# Shaping a nanobody against the HPr-like protein Crh

The target is the HPr-like protein Crh from Oscillospiraceae, possibly a single domain of it. All structures and outcomes here are computational predictions, and none comes from an assay.

Target sequence: MIRVKITDRNGLHARPAGLVTSIAQAYPGEVFLEKGHERCNAKNIFAVMALEAEYGDFVNVIACGKNSEKIEKEIEKAIQGFDEASSGERSF

Starting nanobody: QVQLQESGGGLVQAGGSLRLSCAASGTIFGKRAEGWYRQAPGKEREFVATILSSGRPGYADSVKGRFTISRDNAKNTVYLQMNSLKPEDTAVYYCAVLRVGPVEPLYWGQGTQVTVSS

Structure prediction before any mutation:
Amino acid sequence: MIRVKITDRNGLHARPAGLVTSIAQAYPGEVFLEKGHERCNAKNIFAVMALEAEYGDFVNVIACGKNSEKIEKEIEKAIQGFDEASSGERSF
Amino acid sequence: QVQLQESGGGLVQAGGSLRLSCAASGTIFGKRAEGWYRQAPGKEREFVATILSSGRPGYADSVKGRFTISRDNAKNTVYLQMNSLKPEDTAVYYCAVLRVGPVEPLYWGQGTQVTVSS
């Protein structure tokens, strides 16, 4: 489990939610996002978006199984907008 | 128990428009999100658009700027306005509703065919 601060000004909107969902769906174990007392299945993009996590919120990322820490870090990057697709690999 | 029914699908030429509607046969309590998925033959079901209980919309990158989701709370109906349609938009479109709950159940509609000819 890792705790992630939402740094995207638009929160956990459709683009980062879609990336999170893609990573979670490729992972064989369960993956959850948790905001406060509310938990959702990260493999369901509607559920991820319905958390309504906004700029400045904290979300726990919980993967269950082998390589959970790696998947949790990949999801953190997707949430915080470190995906190279937004600016191309060269970013420049 | 409660059924979602899509309507408004059909055959349209590329560049054309369609408006899909989703109506529920009864009351769904605890709605968190409503929206649309689609599935093309031989492909996995993919997210298209959602509107949250707060009214905030969200779109897949492939449809952003072309599709608009809206909700009429008085009619308990969700709409998807699809403009500038492309052959790649050809799919069965499913209405879906997410409820609050321990497993966050998702209700699905029957599906409506959208076919975009080139």
């Amino acid at each position: 489990m890792i705790r992630v601060k939402i740094t995207d000004r638009n929160g956990l909107h459709a683009r980062p939610a879609g990336l999170v969902t893609s990573i979670a769906q490729a992972y064989p174990g369960e993956v959850f996002l948790e905001k406060g007392h509310e938990r959702c299945n990260a493999k369901n993009i509607f559920a991820v978006m319905a958390l309504e996590a906004e700029y400045g919120d904290f979300v726990n990322v919980i993967a269950c199984g082998k390589n959970s820490e790696k998947i949790e870090k990949e999801i953190e990057k997707a949430i915080q907008g470190f995906d190279e697709a937004s600016s191309g690999e060269r970013s420049f | 128990q409660v059924q979602l029914q899509e309507s408004g699908g059909g055959l349209v030429q590329a560049g054309g428009s369609l408006r899909l509607s989703c109506a529920a046969s009864g009351t769904i309590f605890g709605k968190r999100a409503e929206g649309w998925y689609r599935q093309a033959p031989g492909k996995e079901r993919e997210f298209v658009a959602t509107i949250l209980s707060s009214g905030r919309p969200g779109y897949a990158d492939s449809v952003k700027g072309r599709f608009t989701i809206s909700r009429d709370n008085a009619k308990n109906t969700v709409y998807l306005q699809m403009n500038s349609l492309k052959p790649e938009d050809t799919a069965v479109y499913y209405c879906a509703v997410l409820r609050v709950g321990p497993v966050e159940p998702l209700y699905w509609g029957q599906g409506t065919q959208v076919t975009v000819s080139s």

Residues are numbered sequentially along each chain, without an antibody numbering scheme. The nanobody sits over a helical patch of the target, surrounding its Phe46 with Ala33, Tyr37, Phe47, Thr50, Ala96, Leu98 and Leu106. In the binder's loops, CDR1 reaches target Glu38, CDR2 meets Met49 and Glu52, and CDR3 extends to Cys40 and Asn41.

Edits always name binder residues. Each design is compared with the parent sequence, the best design so far.

## CDR3 and the helical patch

What does Leu98 to Thr, in CDR3, do? The design is more likely to bind, by the model, and becomes the parent sequence. The smaller threonine still touches target Phe46 and Ala47. Meanwhile binder Lys31 takes over from Arg32 in the salt bridge to target Glu38 and hydrogen-bonds to the Leu51 backbone, so the benefit may come from a resettling of the loops.

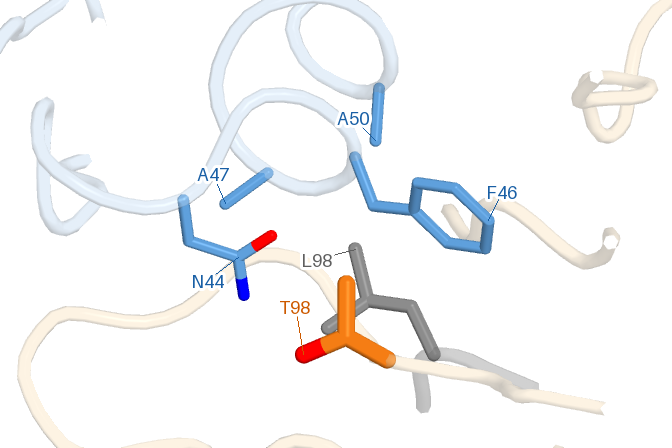
Leu98 to Thr beside target Asn44, Phe46, Ala47 and Ala50, with the old side chain gray, the new one orange and target residues blue. Throughout, dashed lines are the polar contacts of just the one model drawn; a bond that most other predictions lack is treated as absent in the text.

How do Gly35 to Ala, Val100 to Ile and Pro102 to Ser fare together? The model finds binding far less likely. In the parent sequence, Gly35 grazes target Phe46, Val100 rests on Ala50 and Pro102 on Arg39. The variant cannot be placed reliably, and no single edit can be blamed.

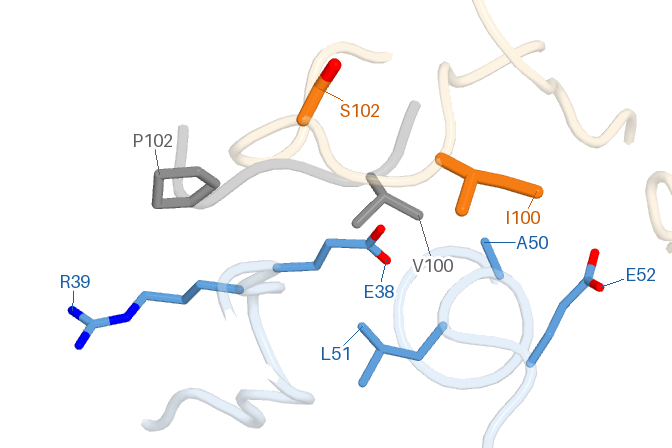
Val100 to Ile and Pro102 to Ser near target Arg39, Ala50 and Leu51.

What about Gly35 to Ser with Leu106 to Gly? This design is far less likely to bind, by the model, which finds no dependable pose. Both positions border target Phe46. Serine may crowd the ring, while glycine removes a hydrophobic side chain that lay against it.

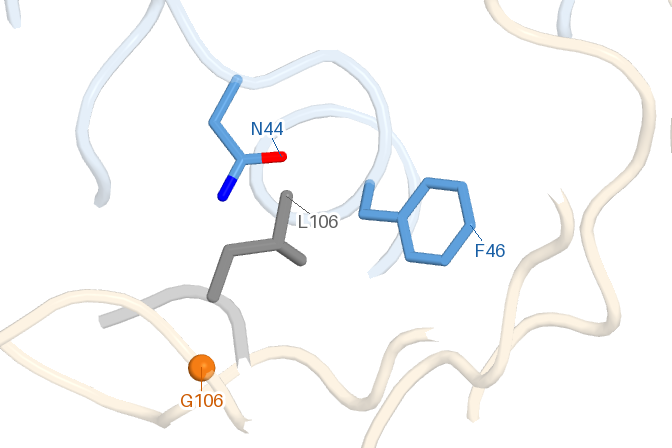
Leu106 to Gly, laid onto the parent sequence's pose, with target Asn44 and Phe46.

What follows from Phe29 to Ser, Arg32 to Tyr and Val100 to Leu? Predicted binding becomes more likely, and all three carry forward. Position 29 stays off the target, and 32 only brushes its Ala50. Where Val100 met Ala50 alone, leucine also reaches Cys40, Ala47 and Leu51. That fuller hydrophobic fit plausibly outweighs the loop's lost contacts with target Arg39, though the edit is not isolated.

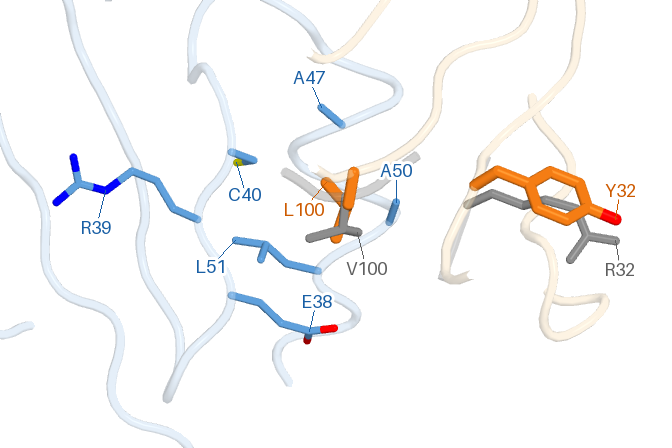
Val100 to Leu and Arg32 to Tyr with target Cys40, Ala47, Ala50 and Leu51.

What is the effect of Arg99 to Ile? By the model, this design is more likely to bind, and it becomes the parent sequence. Neither side chain at this CDR3 position touches the target steadily, so contacts do not explain the gain.

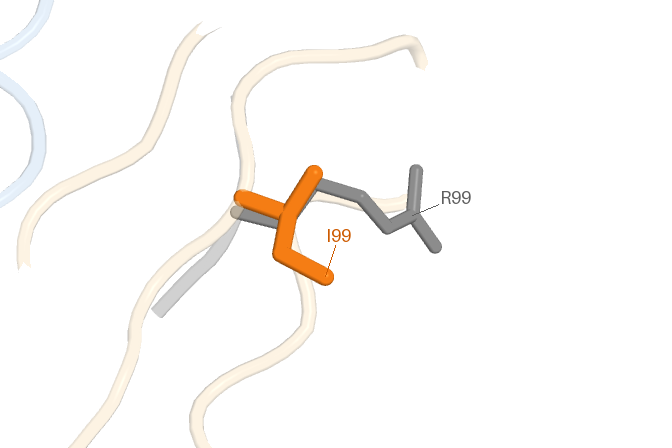
Arg99 to Ile, with no target residue close enough to draw.

## CDR2 and the surroundings of target Phe46

What happens with Leu52 to Tyr, Ser54 to Gly and Arg56 to Leu? The predicted chance of binding falls sharply, and no reliable pose emerges. Leu52 lies against target Met49 and Glu52, Ser54 hydrogen-bonds to Glu52, and Arg56 binds the Asn10 backbone and pairs with Glu54. The edits remove those polar side chains and add a bulky ring, any of which could unseat CDR2.

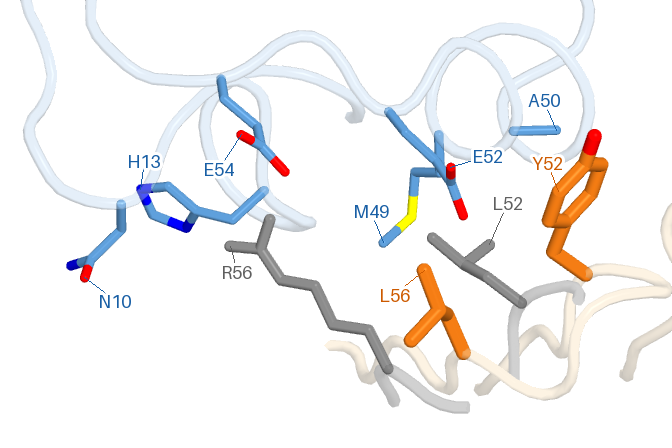
Leu52 to Tyr and Arg56 to Leu near target Asn10, Met49, Glu52 and Glu54.

How does the model treat Gly35 to Ala with Thr98 to Ser? Binding is far less likely, with no trustworthy placement. Thr98 by now hydrogen-bonds to target Asn44 and touches Ala47. Serine keeps the hydroxyl but loses a methyl, while alanine adds one beside target Phe46, where room may be scarce.

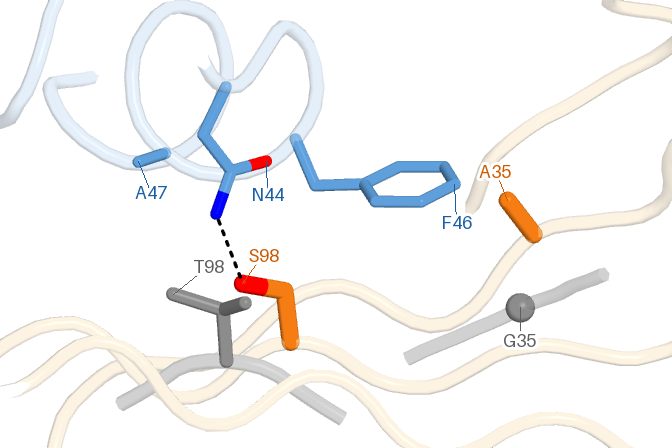
Thr98 to Ser and Gly35 to Ala with target Asn44, Phe46 and Ala47.

Where do Lys31 to His, Gly58 to Ile and Thr98 to Val lead? They give a design far less likely to bind, by the model. Histidine hydrogen-bonds to target Glu38 but loses lysine's salt bridge and its bond to the Leu51 backbone. Valine has no hydroxyl for target Asn44. Ile58 gains contact with target His13, Ala14 and Met49, which apparently does not compensate.

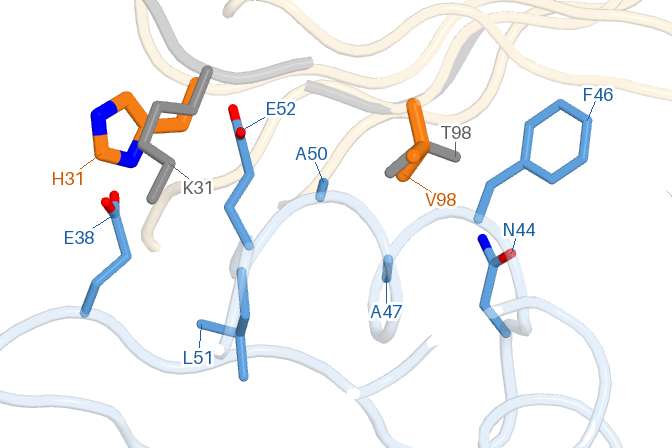
Lys31 to His and Thr98 to Val near target Glu38, Asn44, Ala47 and Leu51.

What do Glu34 to Arg and Leu106 to Asp bring? The model rates this design more likely to bind, making it the parent sequence. Before and after, position 34 only skims target Phe46 and 106 only skims Asn44. The gain may be indirect: framework Tyr37 now hydrogen-bonds to target Asn44 and touches Ile45, and the Ser54 backbone bonds to target Glu52.

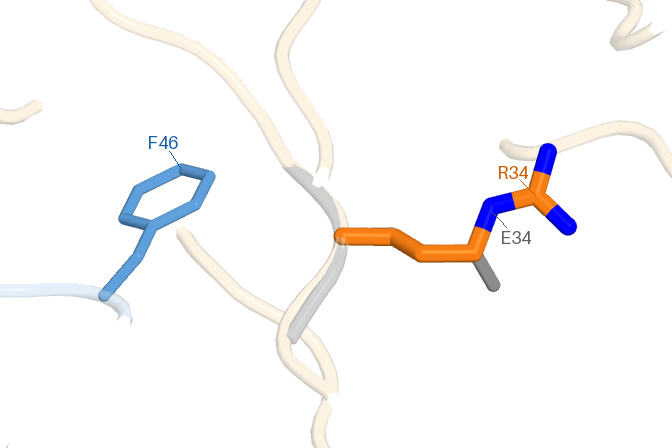
Glu34 to Arg beside target Phe46.

## The loops around the rim

How does Pro57 to Leu, in CDR2, compare? The design is about as likely to bind, by the model, so the parent sequence stays. Neither residue keeps contact with the target, although neighbouring Arg56 gains a salt bridge to target Glu54.

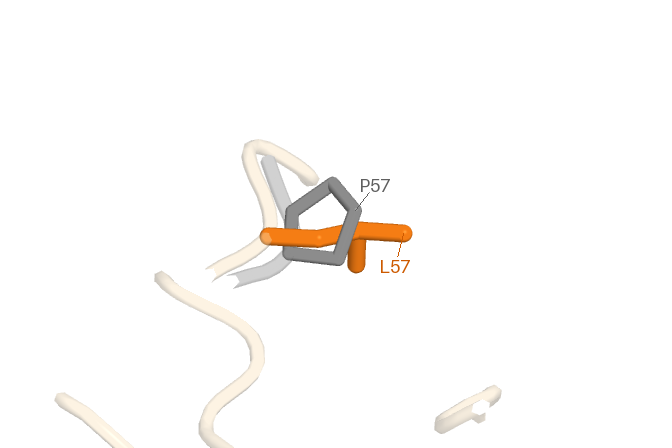
Pro57 to Leu, with no target residue within drawing range.

And Val103 to Tyr with Pro105 to Ile? The prediction hardly moves, and neither is kept. Both CDR3 positions remain clear of the target. Binder Glu104 and Asp106 gain hydrogen bonds to target Asn44, but Glu104 loses its packing against Cys40 and Asn41, perhaps an even trade.

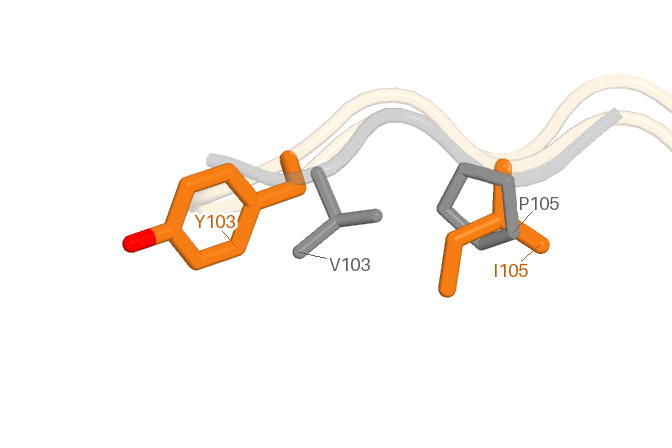
Val103 to Tyr and Pro105 to Ile, with no target residue near enough to show.

What comes of Tyr32 to Val, Gly35 to Ser and Leu100 to Asp? Binding is far less likely, by the model, and the pose is uncertain. Tyr32 only grazes the target, but aspartate would bring a charge to the hydrophobic spot formed by target Ala47, Ala50 and Leu51. Serine at 35 could again crowd Phe46.

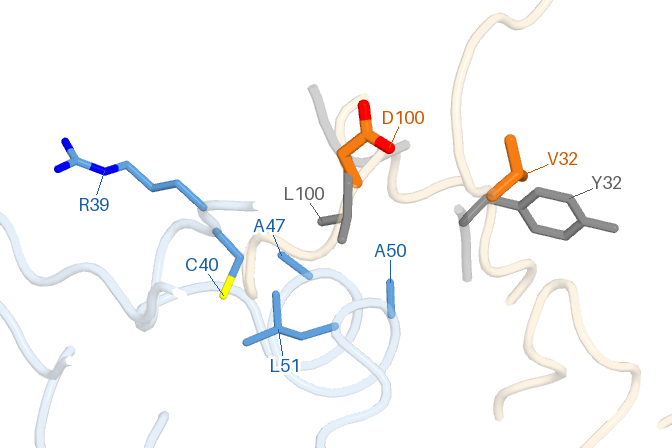
Leu100 to Asp and Tyr32 to Val, laid onto the parent sequence's pose, near target Ala47, Ala50 and Leu51.

What does Ser53 to Tyr do in CDR2? It leaves the design roughly as likely to bind, by the model, and is not retained. Both side chains merely brush target Glu52, so the ring seems to find nothing to grip.

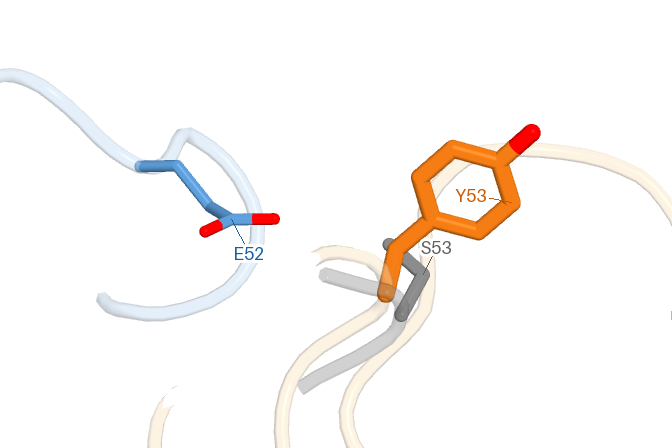
Ser53 to Tyr beside target Glu52.

## The helical patch and its acidic neighbours

How do Ala96 to Val and Thr98 to Asn turn out? The model makes this design less likely to bind. Both positions still touch target Phe46, but Asn44 loses its hydrogen bonds from position 98 and Tyr37, and binder Leu100 slips off Ala47. The larger side chains may disturb a close fit.

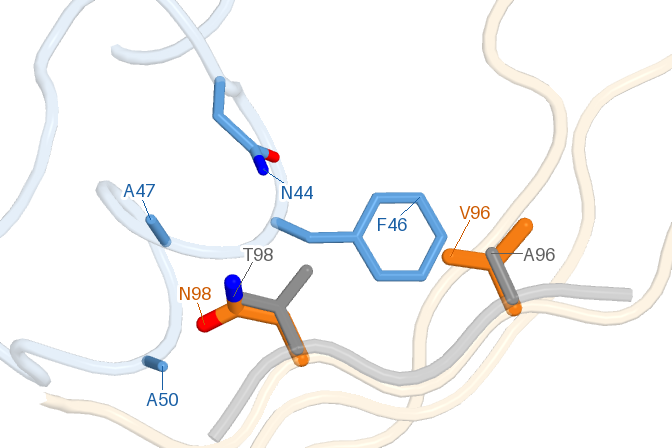
Thr98 to Asn and Ala96 to Val with target Asn44, Phe46 and Ala47.

What about Lys31 to Arg with Tyr32 to Arg? The modelled likelihood of binding is about the same, and the parent sequence stands. Arg31 keeps lysine's contacts, adding a salt bridge to target Glu52 and a bond to the Ala50 backbone, while position 32 stays marginal. The extra contacts bring no evident gain.

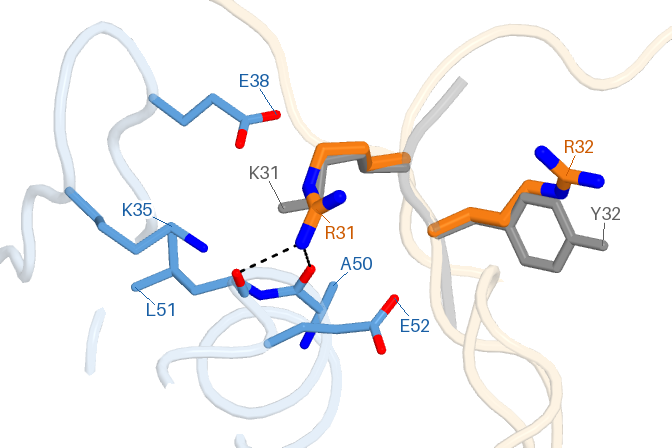
Lys31 to Arg and Tyr32 to Arg near target Lys35, Glu38 and Glu52.

What results from Tyr32 to Val, Leu52 to Met and Val97 to Trp? The design is far less likely to bind, by the model. Val32 still grazes target Ala50, and Met52 retains leucine's contacts. Position 97 loses its faint touch on target Phe46, and Tyr37 its bond to Asn44. These small changes do not explain so large a drop.

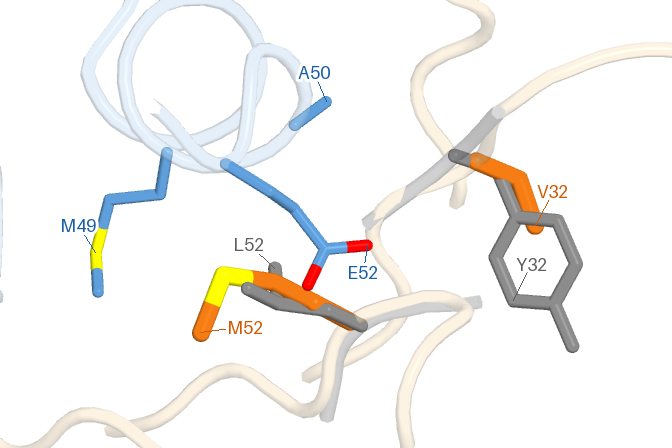
Leu52 to Met and Tyr32 to Val with target Met49, Ala50 and Glu52.

How do Leu52 to Gln and Leu100 to Ala perform? Predicted binding is much less likely. Glutamine keeps leucine's contacts and bonds to the target's Met49 backbone, but alanine reaches only Ala50, giving up Ala47 and Leu51. Binder Ser54 and Thr98 also lose hydrogen bonds. Lost hydrophobic burial is a plausible cause, though either edit could contribute.

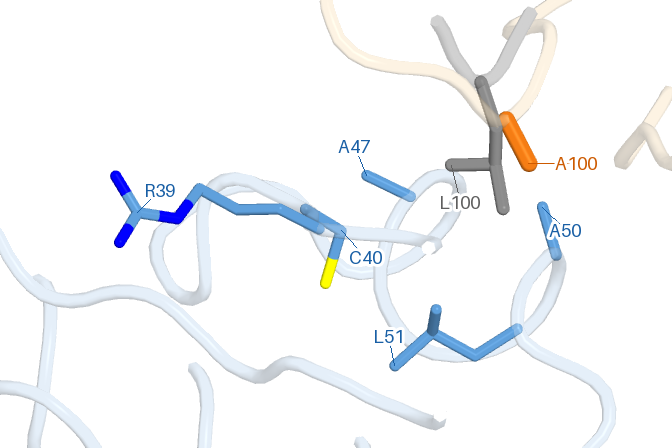
Leu100 to Ala with target Cys40, Ala47, Ala50 and Leu51.

## What the target wants

The best design carries Phe29 to Ser, Arg32 to Tyr, Glu34 to Arg, Leu98 to Thr, Arg99 to Ile, Val100 to Leu and Leu106 to Asp. By the model, it is far more likely to bind than the start, and its interface is confidently predicted.

Final nanobody: QVQLQESGGGLVQAGGSLRLSCAASGTISGKYARGWYRQAPGKEREFVATILSSGRPGYADSVKGRFTISRDNAKNTVYLQMNSLKPEDTAVYYCAVTILGPVEPDYWGQGTQVTVSS

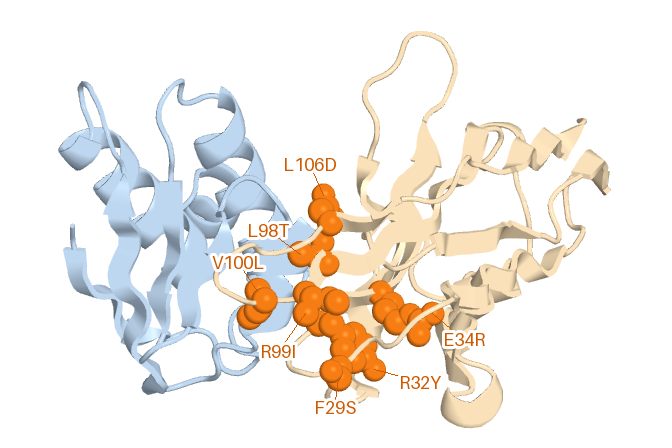
The final complex, with the target pale blue, the binder pale orange and side chains that differ from the start as orange spheres.

The predictions favor a snug, largely hydrophobic cradle for target Phe46, built from binder Ala33, Tyr37, Phe47, Thr50, Ala96 and Thr98. Threonine suits 98, touching the helix while offering target Asn44 a hydroxyl. Leucine suits both 100, against target Ala47, Ala50 and Leu51, and 52, against Met49.

Around this core, they favor a positive side chain at binder 31 for target Glu38. Binder Ser54 bonds to target Glu52, Arg56 to the Asn10 backbone and Glu104 to the Asn41 backbone, while Asp61 pairs with Arg15. Binder positions 53, 57, 103 and 105 appear tolerant.

The predictions argue against giving Gly35 a side chain, replacing Leu52 or Thr98, and putting a small or charged residue at 100. Each was tried only alongside other edits, so these cautions remain inferences.